Designing a minibinder against a cyanobacterial nucleotidyltransferase

The target is a nucleotidyltransferase from Cyanobacteriota, or possibly one domain of it. Its site is a mostly helical surface, with some loops, that mixes nonpolar, polar and charged side chains.

Target sequence: MSRDQQSIQDIWNAAQEILSFTAGMDYESLVSDRRTQVAVLYEILIIGEAANRLSPEFRSQRPTVPWKDIIGMRNIVVHQYDQVDTEVVWDVICQDIPELINLIQPLL

Starting binder, 80 residues: SLSSEEAFREALMQFLANNPDLLRDLIELDIERARRMPESRETALDFLEELVDIAKDYDPDYAEEVKSLIKEVEEEAAAQ

Here is the predicted structure of the unmutated complex.
């Protein structure tokens, strides 16, 4: 398995973990579950690192994939006191992660 | 962009350094990932090394325990 293919698999697996961690949750459940919040942020870090490790050639061959947005997904606003912005995290879980899965699935 | 990316990573790692219960939770998560997800094992083990380095400052005996678990996971993977 190439390094680029390993990175694609890492993105896929981290996104699936986020869905697994948050299955059946609503927003209020996430707000009260600090462990899950941090786990999701950690998976977002993994996704961004994996996308950033993709070769320029790999990314240039797939120009319809928004690589900058995938890498930038981790630009979640952290409050000055290191507080998690749970509204932003919830939006990532509900909107961005399913879209990422759809974008990555054909590349597996 | 890259500076934002570095800031996010640094903030998360510093947050974990100040929250040892959460640090332990993520270490356990990466151990389970390395055991159950062969395609992500290398990445999980790489992140574990960083988390272990953080853990050394607060609980060096625990950090050594995690290093032993990492070796065990690598041996299990080699047997498959």
């Amino acid at each position: 398995m190439s390094r680029d293919q390993q990175s694609i698999q890492d993105i896929w697996n981290a996104a699936q973990e986020i869905l697994s961690f948050t299955a059946g949750m609503d927003y209020e459940s996430l707000v009260s579950d600090r462990r899950t919040q941090v786990a999701v942020l950690y998976e977002i870090l993994i996704i961004g690192e994996a996308a950033n490790r993709l070769s320029p050639e790999f990314r240039s061959q797939r120009p319809t994939v928004p690589w900058k947005d995938i890498i930038g997904m981790r630009n979640i606003v952290v409050h000055q006191y290191d507080q998690v912005d749970t509204e932003v995290v919830w939006d990532v879980i509900c909107q961005d992660i399913p879209e990422l899965i759809n974008l990555i699935q054909p590349l597996l | 962009s890259l500076s934002s990316e570095e800031a996010f990573r640094e903030a998360l790692m510093q947050f974990l350094a100040n929250n040892p219960d959460l640090l332990r939770d993520l270490i356990e998560l990466d151990i389970e990932r390395a055991r159950r997800m062969p395609e992500s094992r290398e990445t999980a083990l790489d992140f574990l090394e960083e988390l272990v380095d953080i853990a050394k400052d607060y609980d060096p005996d625990y950090a050594e325990e995690v290093k032993s678990l990492i070796k065990e996971v690598e041996e299990e993977a080699a047997a498959q």

Every structure and outcome here is computed, and none has been measured. Each candidate makes replacements in the parent sequence, the best binder so far.

Binder R9 lies against target L45 and forms a salt bridge with target E49, while binder D25 pairs with target R35. How would you characterise the impact of R9→I + D25→T on the bound state? It is predicted to be greatly destabilised. No reliable pose emerges. Losing the charge pairs is a plausible cause, but neither replacement can be singled out.

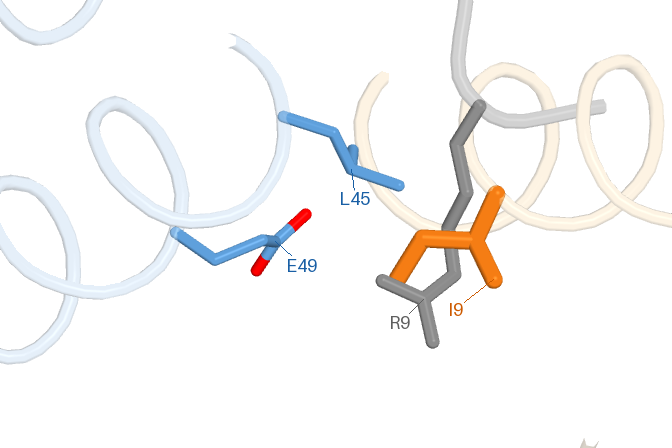
R9→I beside target L45 and E49, with the old side chain gray, the new one orange and target residues blue. Dashes in these pictures mark polar contacts in a single prediction; the description keeps to bonds found in a majority of the models.

Binder F15 touches target R34 and V38, and binder L51 touches target Y42. Does F15→M + L51→F make a weaker binder? Not weaker, just about equivalent in the prediction, so the parent sequence stays. The methionine reaches target V38, L41, V78, D82 and V84, and the phenylalanine keeps Y42. Both positions remain nonpolar, which may explain the tolerance.

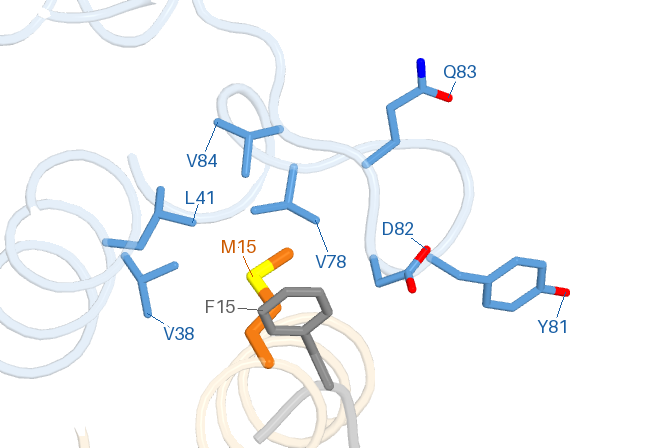
F15→M among target V38, L41, V78, D82 and V84.

Binder R9, in the first helix, meets target L45 and E49. Does R9→F give the target a stronger partner? No, a predicted weaker one. The ring keeps target L45 but cannot pair with E49, and binder L12 also loses L45. The positive charge probably matters here.

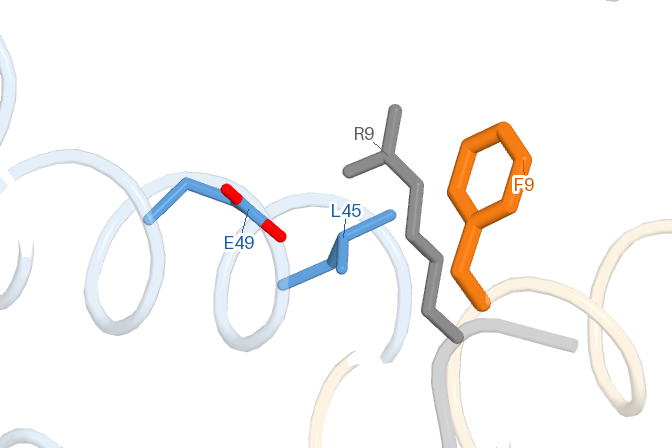
R9→F beside target L45 and E49.

Binder L29, in the second helix, rests on target F21. What does L29→F do to the bound state? The modelled complex is destabilised. The new ring still touches target F21, so the contacts do not explain the decline.

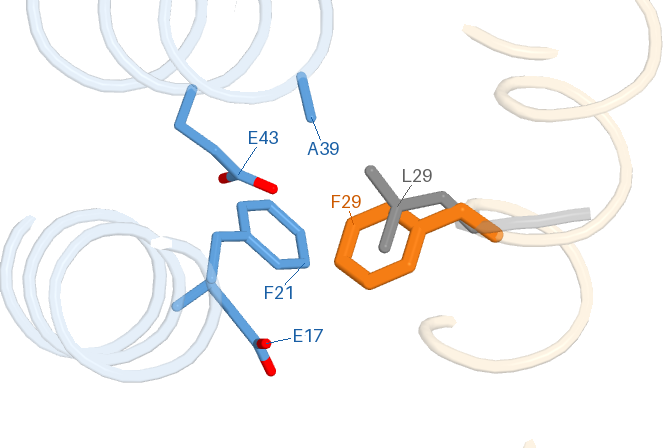
L29→F with target E17, F21, A39 and E43.

Binder D30 leans on target Y42 and hydrogen bonds to it. Might D30→A weaken the binder? Predicted binding is about the same, and the replacement is not kept. Alanine scarcely reaches target Y42, but new contacts elsewhere, including binder L29 with target A39, may compensate.

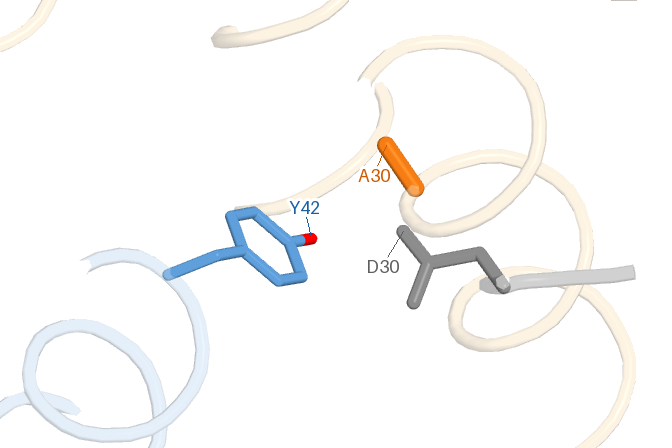
D30→A next to target Y42.

Binder M37 sits in a loop against target N13. Would M37→N make a stronger partner than the parent sequence? No, it is expected to be weaker. Asparagine only grazes target N13, suggesting that this shorter side chain lacks the necessary reach.

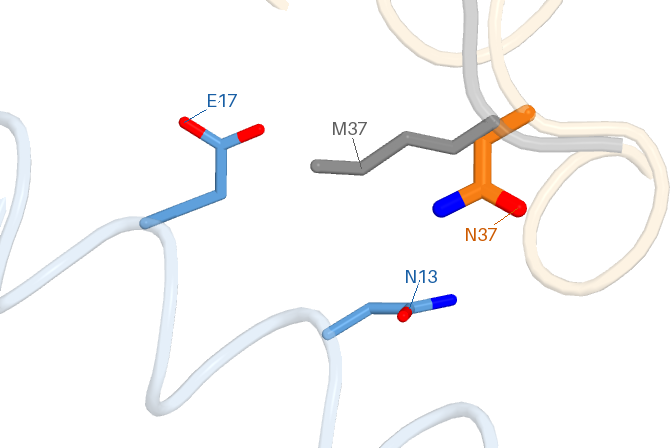
M37→N near target N13 and E17.

Binder F47, in the third helix, covers target Y42, L45, I46 and E49. How does F47→S affect the bound state? The prediction is destabilisation. Serine retains just a faint contact with target Y42, probably leaving much of this nonpolar patch uncovered.

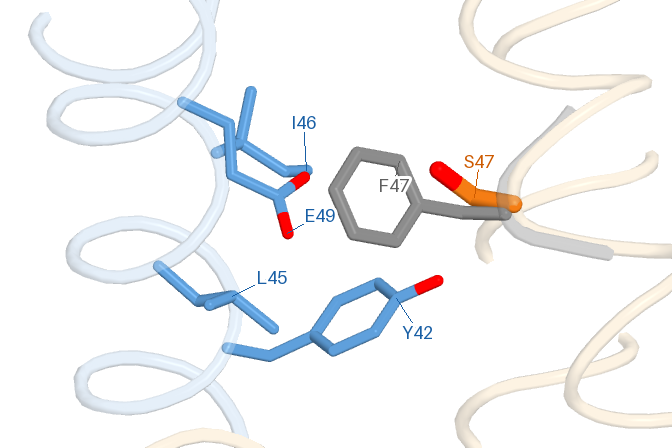
F47→S facing target Y42, L45, I46 and E49.

Binder R33, in the second helix, forms a salt bridge with target E43. Is the binder weaker with R33→P? Yes, it is predicted to be far weaker. The candidate cannot be placed with confidence. Proline removes the charge and lacks the backbone hydrogen bond donor that a helix uses, so it may also distort the fold.

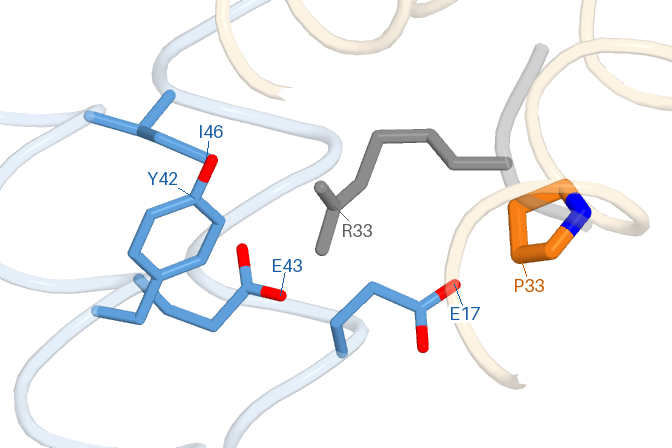
R33→P laid onto the parent sequence's pose, with target E17, Y42, E43 and I46.

Binder L26, in the second helix, nestles against target A39 and Y42. Does L26→H offer the target a stronger partner? No, a much weaker one by prediction. No dependable bound arrangement appears, perhaps because a polar ring is poorly accommodated at this largely nonpolar spot.

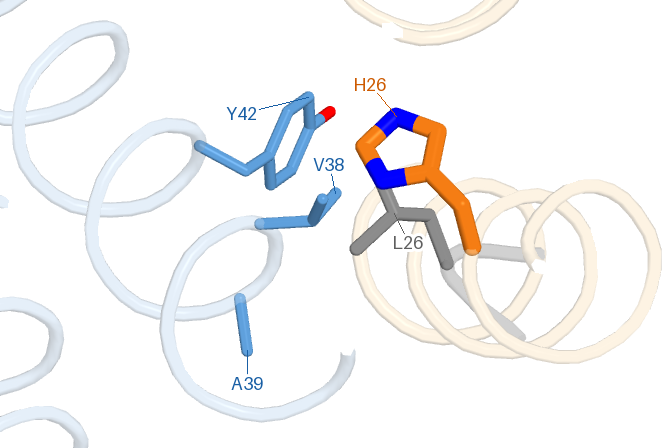
L26→H with target V38, A39 and Y42.

Binder S4 only brushes target N75, while binder L29 contacts target F21. What is the impact of S4→N + L29→N on the bound state? It is computed to be less stable. Binder position 4 remains peripheral, and position 29 nearly loses target F21. That loss is the likelier cause, although the replacements are not tested separately.

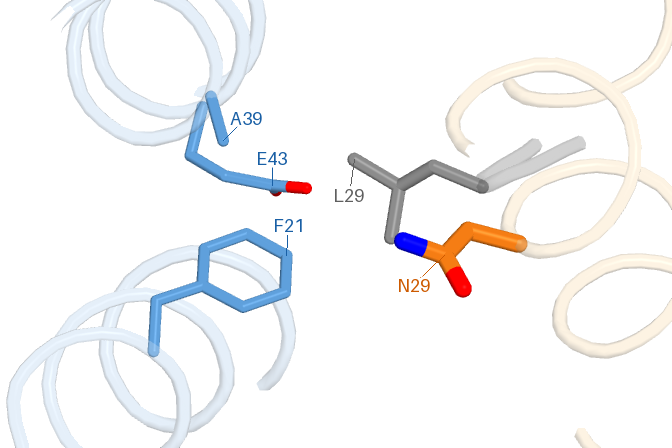
L29→N near target F21, A39 and E43.

Binder L26 contacts target A39 and Y42. Can you tell whether L26→V makes a weaker binder? Not weaker; predicted to be stronger, in fact, and this candidate becomes the parent sequence. Valine keeps target Y42, binder L29 picks up target A39, and binder E39 gains a hydrogen bond to target N13, though binder L51 leaves Y42. A smaller side chain that is still nonpolar may let the helix settle more favourably.

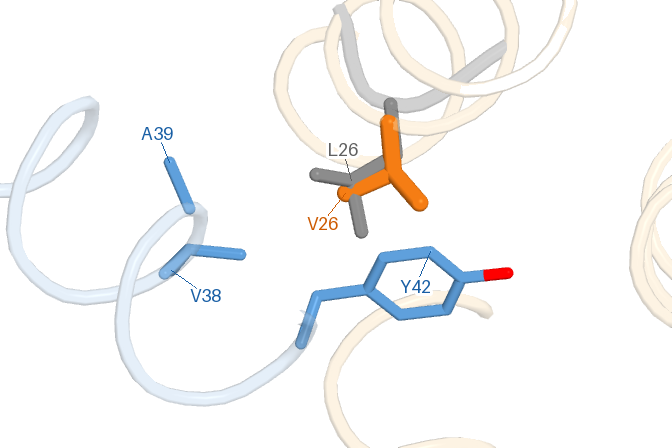
L26→V with target V38, A39 and Y42.

Binder L16, in the first helix, makes only glancing contact with target V38. Does the target get a stronger partner from L16→Q? No, the prediction is a far weaker one. There is no trustworthy pose, and so slight a contact cannot explain that. The leucine may instead support the binder's own core.

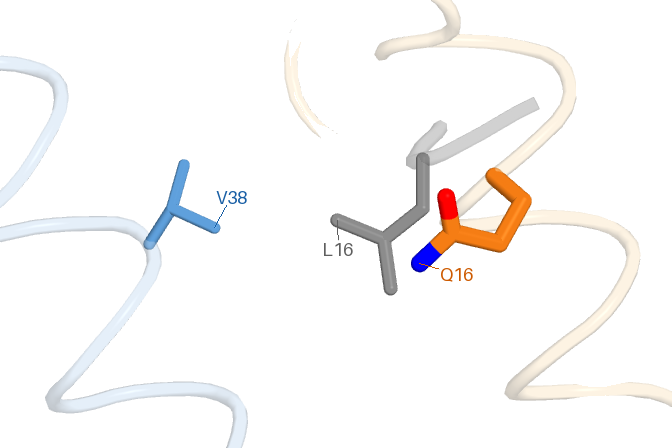
L16→Q near target V38.

In the current parent sequence, binder M37 touches target N13 and E17. How would you describe the effect of M37→Y on the bound state? It is predicted to be greatly stabilised, and the replacement is carried forward. Tyrosine lies against target N13 and hydrogen bonds to E17, so its long ring and hydroxyl tip seem suited to this polar patch. Nearby, binder R33 trades its salt bridge with target E43 for a hydrogen bond to target Y42, which binder L29 now touches too.

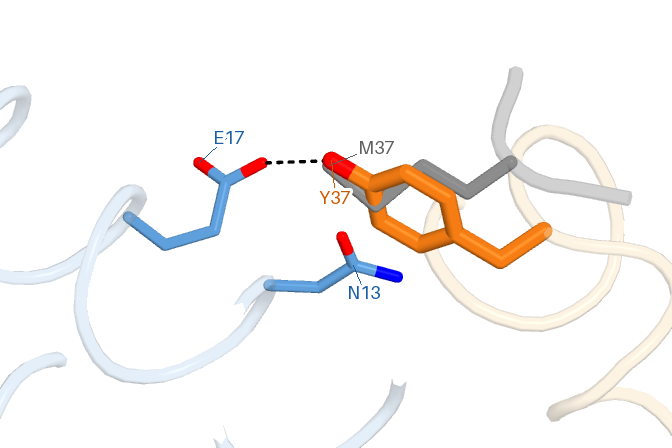
M37→Y beside target N13 and E17.

Binder D30 hydrogen bonds to target Y42, and binder Y37 engages target N13 and E17. Does D30→A + Y37→V weaken the binder? Yes, the computed weakening is large. Valine keeps target N13 but loses the bond to E17, while binder positions 26, 30 and 33 give up interactions with target Y42. Losing the binder's tyrosine is the likelier cause, since D30→A alone changes little, although that test uses an earlier parent sequence.

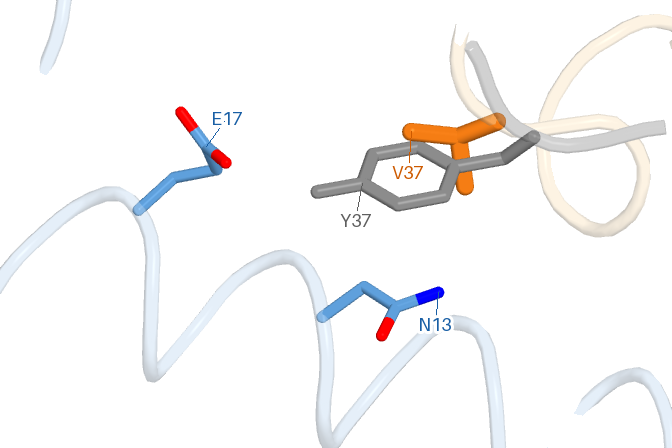
Y37→V beside target N13 and E17.

Binder F8 sits against target L41, I44, L45 and R74, and binder F47 against target Y42 and L45. What happens to the bound state with F8→L + F47→H? It is strongly destabilised in the prediction. Leucine touches target V78 instead, and histidine meets target I46 and hydrogen bonds to E49. Binder F15 also loses target V78, D82 and V84. The new bond apparently cannot repay the lost packing, though each replacement's share is unknown.

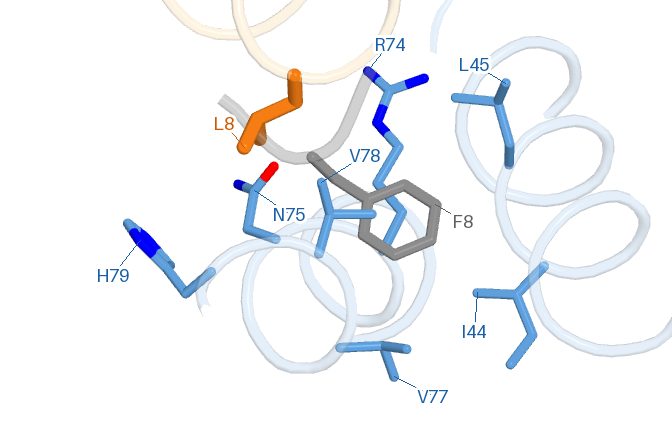
F8→L with target I44, L45, R74 and V78.

Binder E5 forms a salt bridge with target R74 but lies against target G48 and the similarly charged E49. Binder L22 touches target R34, R35 and V38. Would E5→V + L22→D make a weaker binder? No, it is expected to be stronger, and both replacements are kept. Valine fits against target G48, E49, N52 and M73, while aspartate pairs with target R34 and retains V38. Binder N18 and N19 also engage target Y81. Relieved repulsion and the new salt bridge could each contribute, but their effects are not separated.

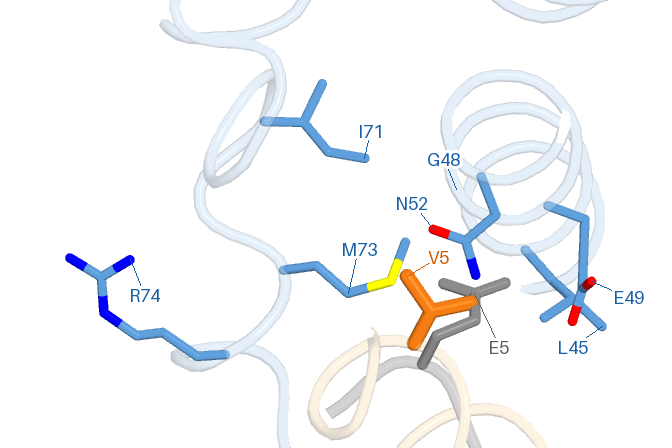
E5→V among target G48, E49, N52, M73 and R74.

The best design overall carries E5→V + L22→D + L26→V + M37→Y. It is predicted to be a far better binder than the start, with a confidently modelled interface.

Final sequence: SLSSVEAFREALMQFLANNPDDLRDVIELDIERARRYPESRETALDFLEELVDIAKDYDPDYAEEVKSLIKEVEEEAAAQ

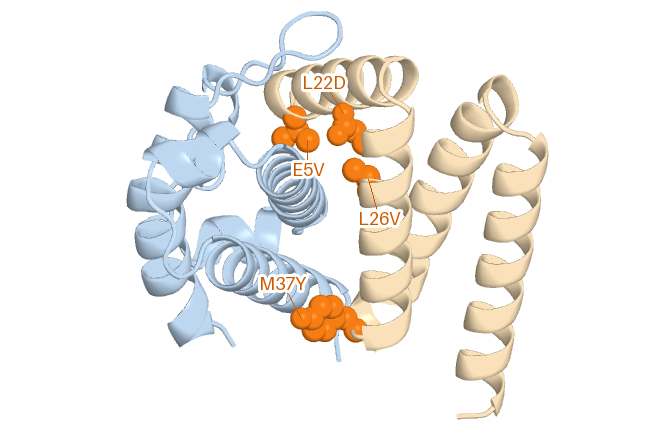
The final complex, with the target pale blue, the binder pale orange and side chains that differ from the start as orange spheres.

The predictions favour a nonpolar centre, with binder F8, L12 and F47 covering the target surface around L41, Y42 and L45. They prefer a compact valine at binder position 26 and leucine at 29. Position 15 appears to accept phenylalanine or methionine, although methionine is tested only in a pair.

Around that centre, they favour binder R9 opposite target E49, binder R33 near target Y42, and especially tyrosine at binder position 37, reaching target N13 and E17. An uncharged valine at binder position 5 and an aspartate at 22, facing target R34, are favoured together. In the binder, they argue against polar replacements at 16, 26, 29 and 47, phenylalanine at 9 or 29, short side chains at 37, and proline at helical position 33.